The starting design is a 71-residue minibinder against a DUF4352 domain-containing protein from Streptomyces.

Target sequence: MKAGQTVTATTEDGAAAITLLSVENTTAIGDAKADAGQQFVIYTMQVKNLGDTVWDTYWLGSPRWSGADGEAVNPVFVAGPEDPDLIPYRPFSSTPEPRPGEHVKATQVLGVPNNPGTLQFEDSEGNTQFNIAITR

Starting design: SMRLINEAKRRVLAEHRAGPLTRREILKALRKNIQALASAANAPVRVSEAMFQRLIDKVLAGDDSDVPDNN

The two are predicted to dock like this:
Amino acid sequence: MKAGQTVTATTEDGAAAITLLSVENTTAIGDAKADAGQQFVIYTMQVKNLGDTVWDTYWLGSPRWSGADGEAVNPVFVAGPEDPDLIPYRPFSSTPEPRPGEHVKATQVLGVPNNPGTLQFEDSEGNTQFNIAITR
Amino acid sequence: SMRLINEAKRRVLAEHRAGPLTRREILKALRKNIQALASAANAPVRVSEAMFQRLIDKVLAGDDSDVPDNN
């Protein structure tokens, strides 16, 4: 999925509309520099609960990385950098789970290899719901 | 820094003792506390998945000893 697109994710918690509001990749956020061979990936999502029970957003903060070179790694959790343009919202772990009819917005900062690749979003049942490609 | 990470672990261990948490709930609480402590200290922190698993294991074991840097 690309910035501005909305997908419907259906899990055991029901359906939610997930809008990718922005995605950026960079080697620096202010004074915080990515480790050698690494980059920051920063994505912002809106999640609207279309169902009738509380909807689990936890897996949206924990994608897999699949490099274009074939390397799969677990992304590094990044905390502390502040930039109101790149990081307008708190991460998923600091964001309430949306109740029916509610929406939430979250920004996640992850460290990944400094190569093109894909963030792969698998729900808590292990089903792939969507991907975000990181080119360059 | 490991200081902030171990402080977050101690806070989550206190939460777990007050009301037992699952592994997933512990991970979410660790991320929340690390984010809060890193922001308050204006000190960026990076935490690998392997480090999270070690922190979770200590919380589940009730072990309040620090996780060493680069074990």

The binder's second helix lies across target Y58, F77 and A79, with salt bridges from binder R24 and K28 to target D56 and E97. A short binder strand pairs with a target strand through backbone hydrogen bonds, V45 to target A79 and V47 to target F77. The binder's third helix reaches target N74 and F77.

Every structure and binding effect here is computed, not measured. Each design alters the parent sequence, meaning the best one so far, and is compared with it. Residues belong to the binder unless marked as the target's.

## Design 1

A38 packs against target A79, and loop residue P44 against target A32 and P81. If we swap in A38L/P44V, does the binder hold the target any differently?

Prediction: Yes, its hold weakens, and the parent stays. L38 still meets target A79, but Q35 no longer does. V44 touches target G80 and P81 and loses target A32. Leucine may crowd the helix, or valine may suit the loop less well than rigid proline; the pair cannot be separated.

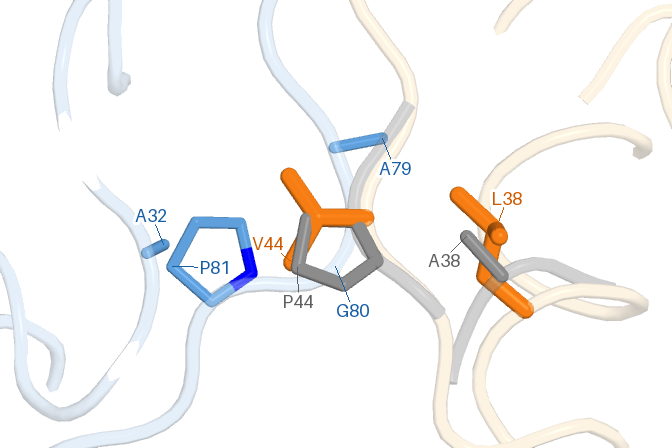
A38L/P44V near target A32, A79, G80 and P81, with old side chains gray, new ones orange and target residues blue. Only one of the repeated predictions is pictured each time, with dashes for its possible hydrogen bonds; the text follows the consensus of the predictions, so the two can differ.

## Design 2

K32 grazes target S93 and S94, while E49 rests on target N74. K32T/E49L: keep or toss?

Prediction: Toss; binding is much worse. T32 hydrogen-bonds to the backbone of target S93 and L49 still meets target N74, but R31 loses its bond to the backbone of target G61. These small shifts do not readily explain so large a drop.

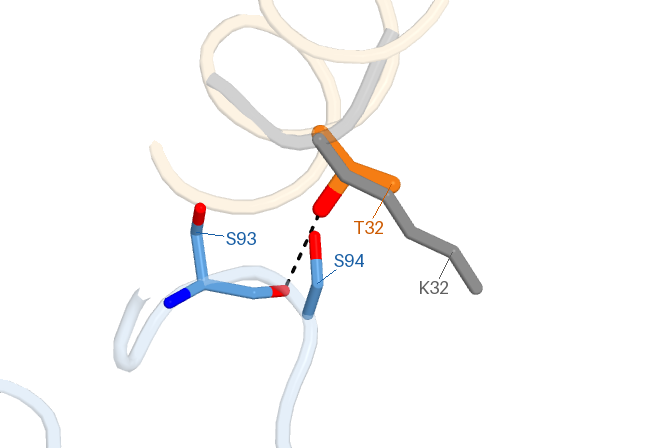
K32T beside target S93 and S94.

## Design 3

R46, on the binder's strand, forms a salt bridge with target D35 and a hydrogen bond to the backbone of target K33. Would R46Q bind less well than the parent sequence?

Prediction: No, it would bind better, and R46Q is carried forward. Glutamine gives up the salt bridge but keeps the backbone bond and packs against target F40 and V78, while P44 gains target G80. Exposed salt bridges compete with water, so this closer packing is probably worth more.

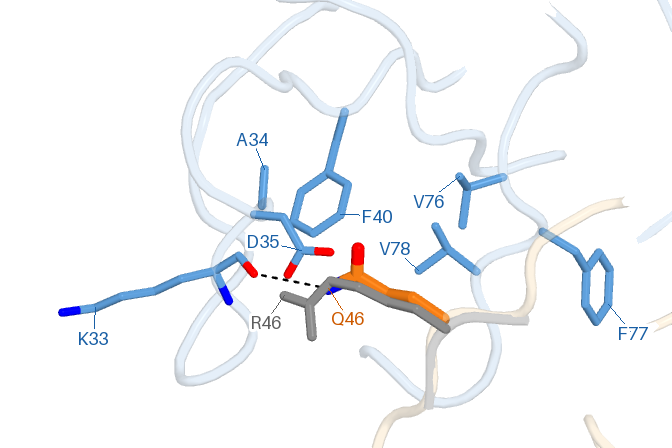
R46Q among target K33, D35, F40 and V78.

## Design 4

K32 makes only glancing contact with target S93 and S94. Were the binder to carry K32A, how would it fare?

Prediction: Likely on par with the parent, which is retained. Alanine brushes the same two serines, suggesting that lysine's length and charge add little here.

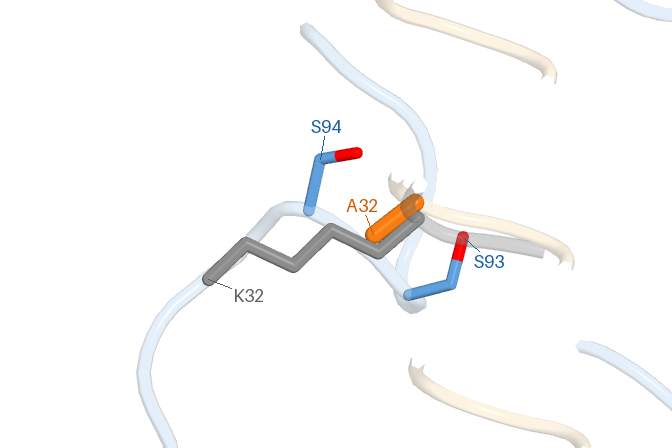
K32A beside target S93 and S94.

## Design 5

R31 hydrogen-bonds to target Y58, S62 and the G61 backbone, and packs against target Y58 and F77. N42, in a loop, has no lasting target contact. If R31Q/N42G were the only difference from the parent, would binding remain the same?

Prediction: No, it would increase, and both substitutions join R46Q in the parent sequence. Q31 keeps the bond to target Y58 and the packing on both rings, drops the other bonds and adds target S93. R24 now packs on target Y58 too. Glutamine may fit this aromatic patch more neatly, or glycine, though still out of contact, may ease the loop's turn. Neither can be credited alone.

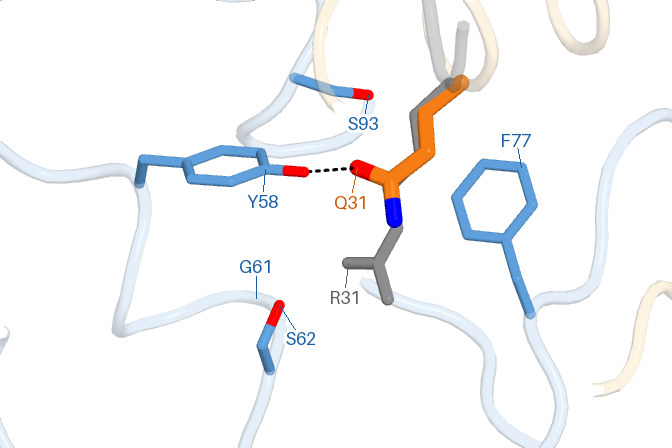
R31Q among target Y58, G61, S62, F77 and S93.

## Design 6

In the current parent, I34 only skims target F77 and A79. Is I34Q bad news for binding?

Prediction: Neither good nor bad, so I34 stays. Glutamine skims the same residues, which suggests that a hydrophobic side chain is not essential here.

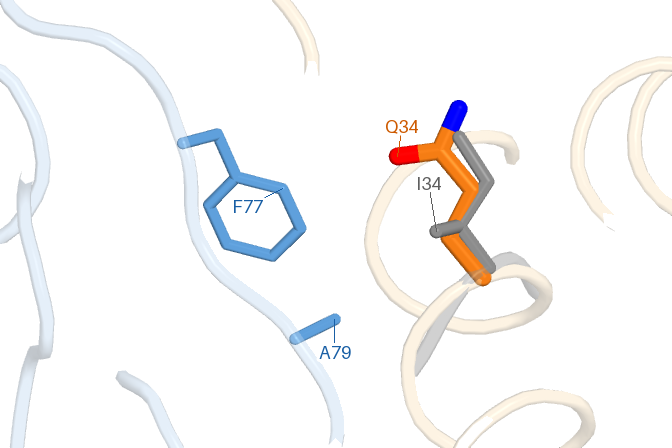
I34Q near target F77 and A79.

## Design 7

E49, on the third helix, lies against target N74. Does swapping in E49S change the binder's grip?

Prediction: Not really, and the parent is unchanged. Serine still touches target N74, so this contact seems to need neither a negative charge nor a long side chain.

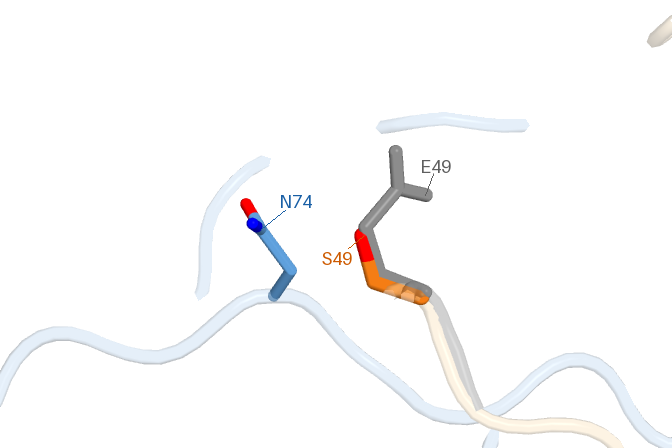
E49S beside target N74.

## Design 8

V47 pairs its backbone with that of target F77. Is V47W one to keep or to toss?

Prediction: Toss; binding falls sharply. W47 preserves the pairing and packs on target F77, V78 and A79, and K28 gains a salt bridge to target D56. However, Q31 loses its hydrogen bond to target Y58 and its packing on both aromatic rings. The bulky indole probably displaces the neighbouring helix, costing more than it adds.

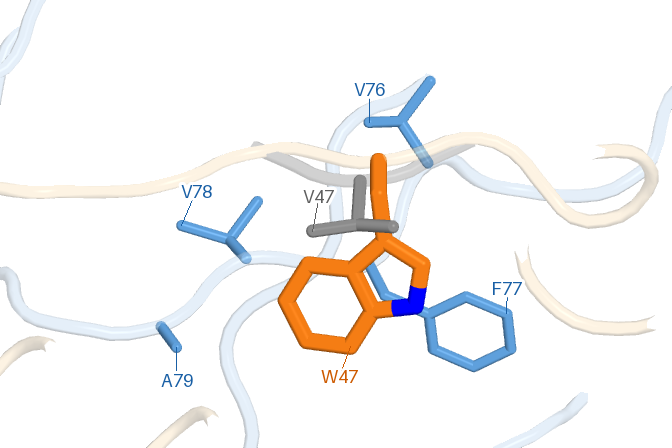
V47W against target V76, F77, V78 and A79.

## Design 9

V45 makes a backbone hydrogen bond with target A79, and F52 packs against target F77. Would V45A/F52S bind less well than the parent?

Prediction: Yes, less well, so it is set aside. A45 keeps the backbone bond, but S52 makes no steady contact with the target. Lost aromatic packing is a plausible cause, although alanine also favors a strand less than valine does.

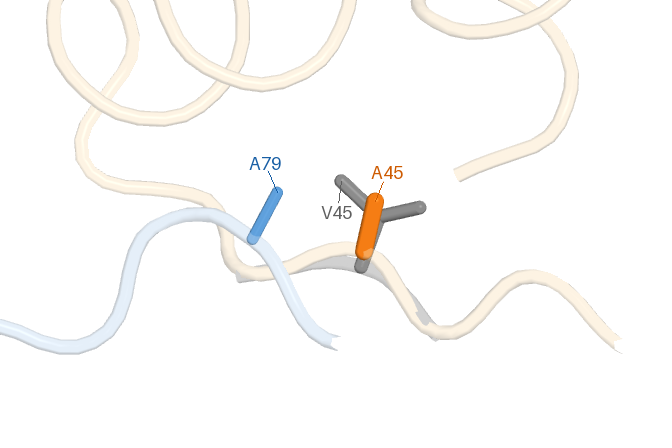
V45A beside target A79.

## Design 10

Q31 hydrogen-bonds to target Y58 and packs on target Y58, F77 and S93. Q46 bonds to the target K33 backbone and packs on target F40 and V78. How would a binder carrying Q31S/Q46E fare?

Prediction: Likely far worse than the parent, which stands. S31 retains only target F77, and R24 slips off target Y58. E46 trades its former contacts for target V76 and brings a negative charge close to target D35. Short reach and charge repulsion could both contribute.

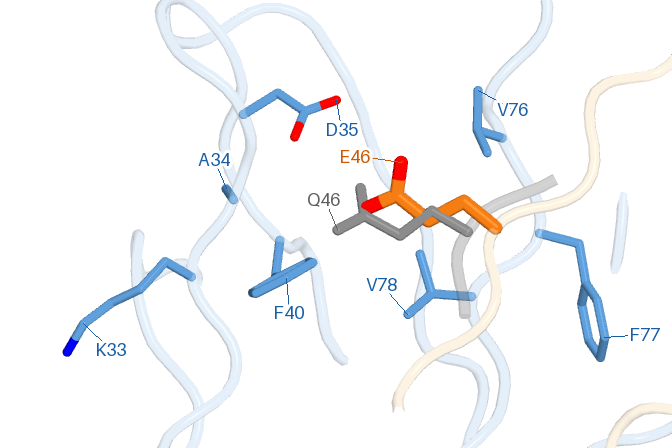
Q46E among target K33, D35, F40, V76 and V78.

## Design 11

Q46 sits against target K33, F40 and V78, and E49 against target N74. With Q46D/E49L as the only difference, would binding remain the same?

Prediction: No, it would decrease greatly, and both are dropped. D46, like E46, touches target V76 and lies near target D35, losing glutamine's contacts. L49 still meets target N74. Repulsion between the aspartates is a reasonable suspect, but E49L has now appeared in two much weaker designs and cannot be cleared.

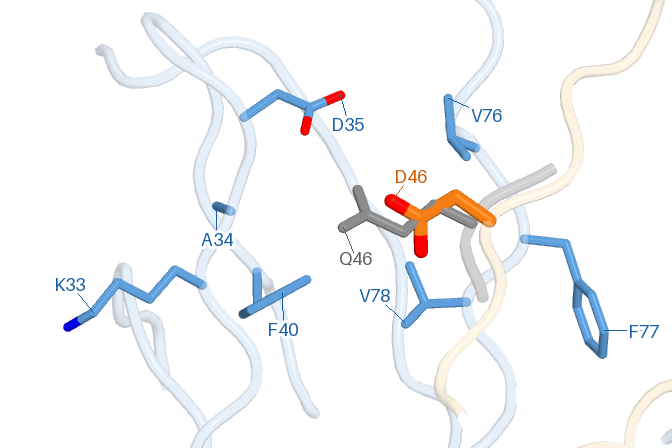
Q46D among target K33, D35, F40, V76 and V78.

## Design 12

L27 packs on target Y58, and P44 on target A32, G80 and P81. Does L27W/P44E spell trouble for binding?

Prediction: Yes, serious trouble, and the parent stays. W27 adds target S62, while E44 loses target G80. Elsewhere, Q31 loses its bond to target Y58, and Q46 its hold on target K33 and F40. Tryptophan may crowd the tyrosine, and glutamate may be ill suited to a largely nonpolar patch; either could be responsible.

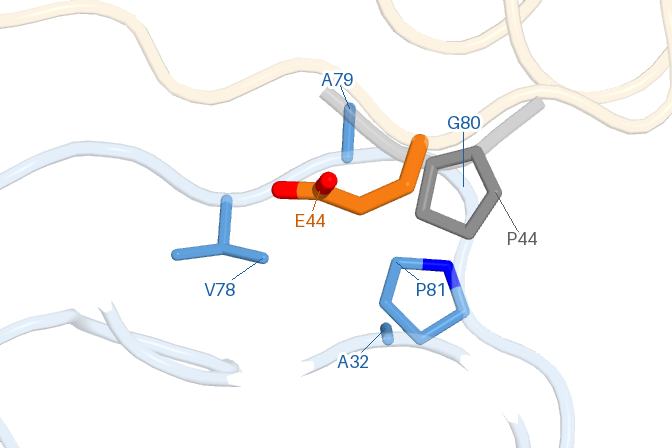
P44E near target A32, G80 and P81.

## Design 13

I34 lies just within reach of target F77 and A79. If we swap in I34F, does the binder hold on any differently?

Prediction: Yes, far more weakly, so isoleucine remains. F34 packs on target F77, but Q31 stops packing on target Y58. Since glutamine is tolerated at 34, the problem is probably the rigid ring's bulk, one helical turn from Q31.

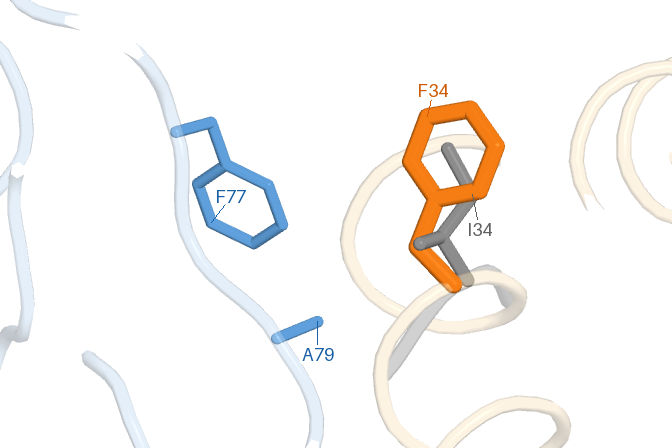
I34F near target F77 and A79.

## Design 14

Q31 spans target Y58, F77 and S93, with a hydrogen bond to the tyrosine. Q31N: keep or toss?

Prediction: Toss; binding worsens greatly. Asparagine keeps the hydrogen bond and the contact with target F77, but no longer packs on target Y58 or S93. R24 also leaves target Y58. The amide alone seems insufficient: glutamine's extra methylene probably lets it bond and pack at once.

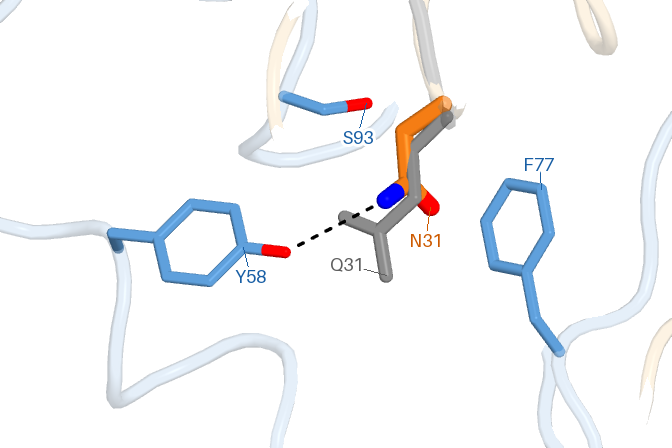
Q31N among target Y58, F77 and S93.

## Design 15

E49 has target N74 as its only partner. Would E49H bind less well than the parent?

Prediction: No, about as well, and E49 is retained. Histidine rests on target N74 just as glutamate and serine do, so the site appears to accept varied polar side chains.

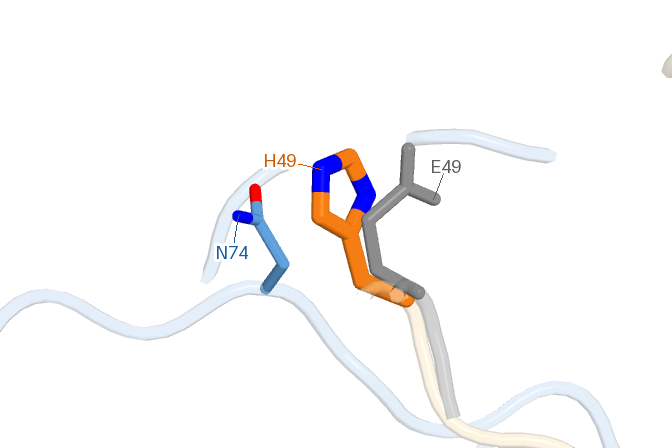
E49H beside target N74.

## Design 16

F52 leans on target F77. Were the binder to carry F52Y, how would it compare with the parent?

Prediction: Likely much worse, so phenylalanine stays. Y52 still packs on target F77, and E49 gains a hydrogen bond to target N74, but Q31 loses contact with target F77. The added hydroxyl may be hard to accommodate in this snug, nonpolar cluster.

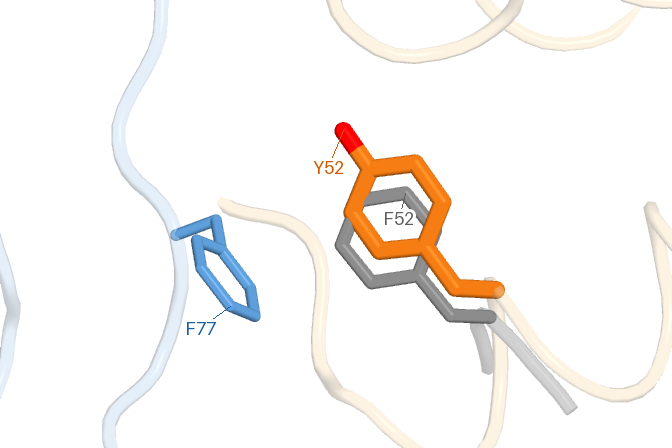
F52Y beside target F77.

## Design 17

A38 packs on target A79, and V47 is backbone-paired with target F77. If A38L/V47I were the only change, would binding stay the same?

Prediction: No, it would drop steeply, and neither is kept. L38 only grazes target A79, I47 maintains the pairing, and Q46 gains a bond to the target D35 backbone. The contacts do not account for the size of the loss, though both substitutions add bulk where space may be tight.

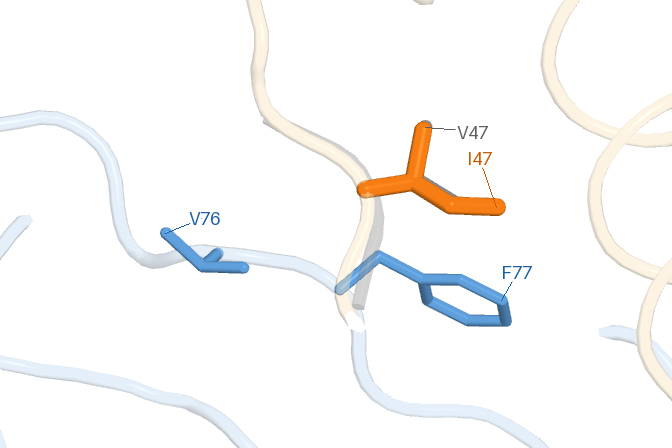
V47I beside target V76 and F77.

## Design 18

P44 covers target A32, G80 and P81. Is P44W bad news for binding?

Prediction: No, it is good news, and P44W is adopted. Tryptophan keeps all three contacts and adds target I29, V78, A79 and I87. Q35 gains a hydrogen bond to the target G80 backbone, and S39 one to target R90. The indole probably fills a broad hydrophobic patch that proline only partly covers.

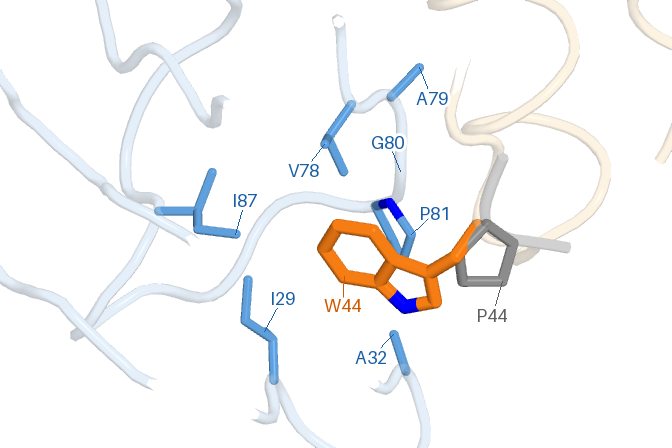
P44W among target I29, A32, V78, A79, G80, P81 and I87.

## What this target wants

The best design carries R31Q/N42G/P44W/R46Q. It has a confidently modelled interface and is predicted to bind far better than the starting design.

Final design: SMRLINEAKRRVLAEHRAGPLTRREILKALQKNIQALASAAGAWVQVSEAMFQRLIDKVLAGDDSDVPDNN

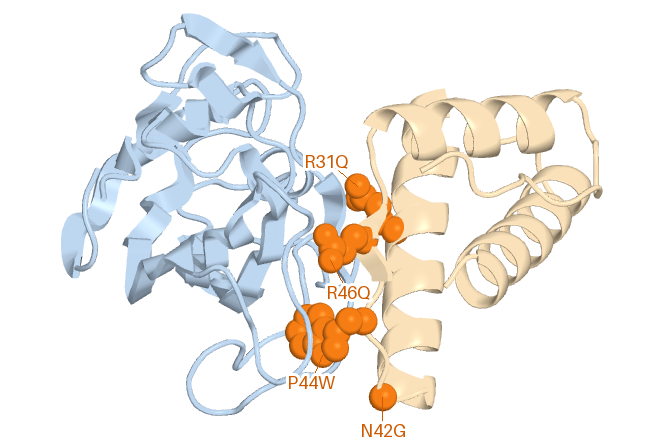
The final complex, with the target pale blue, the binder pale orange and side chains that differ from the start as orange spheres.

The predictions favor a binder strand paired with target F77 and A79 through V47 and V45, flanked by well-fitted side chains. Position 44 benefits from a large aromatic over the patch around target I29, V78 and I87. Position 46 suits neutral glutamine, which packs on target F40 and V78 while bonding to the target K33 backbone. Position 31 suits glutamine long enough to engage target Y58, F77 and S93 together, and position 52 suits phenylalanine against target F77. The salt bridges from R24 and K28 persist in the final design, though neither residue is varied.

Position 32 tolerates alanine, 34 glutamine, and 49 serine or histidine, all without predicted gain. The predictions argue against bulky rings at 34 and 47, a shorter side chain at 31 and a hydroxyl on the ring at 52. Acidic residues at 46, near target D35, and leucine at 38 or 49 also look unfavorable, although these appear only in paired substitutions. Around target Y58 and F77, new contacts do not appear to pay when they come at the expense of Q31's.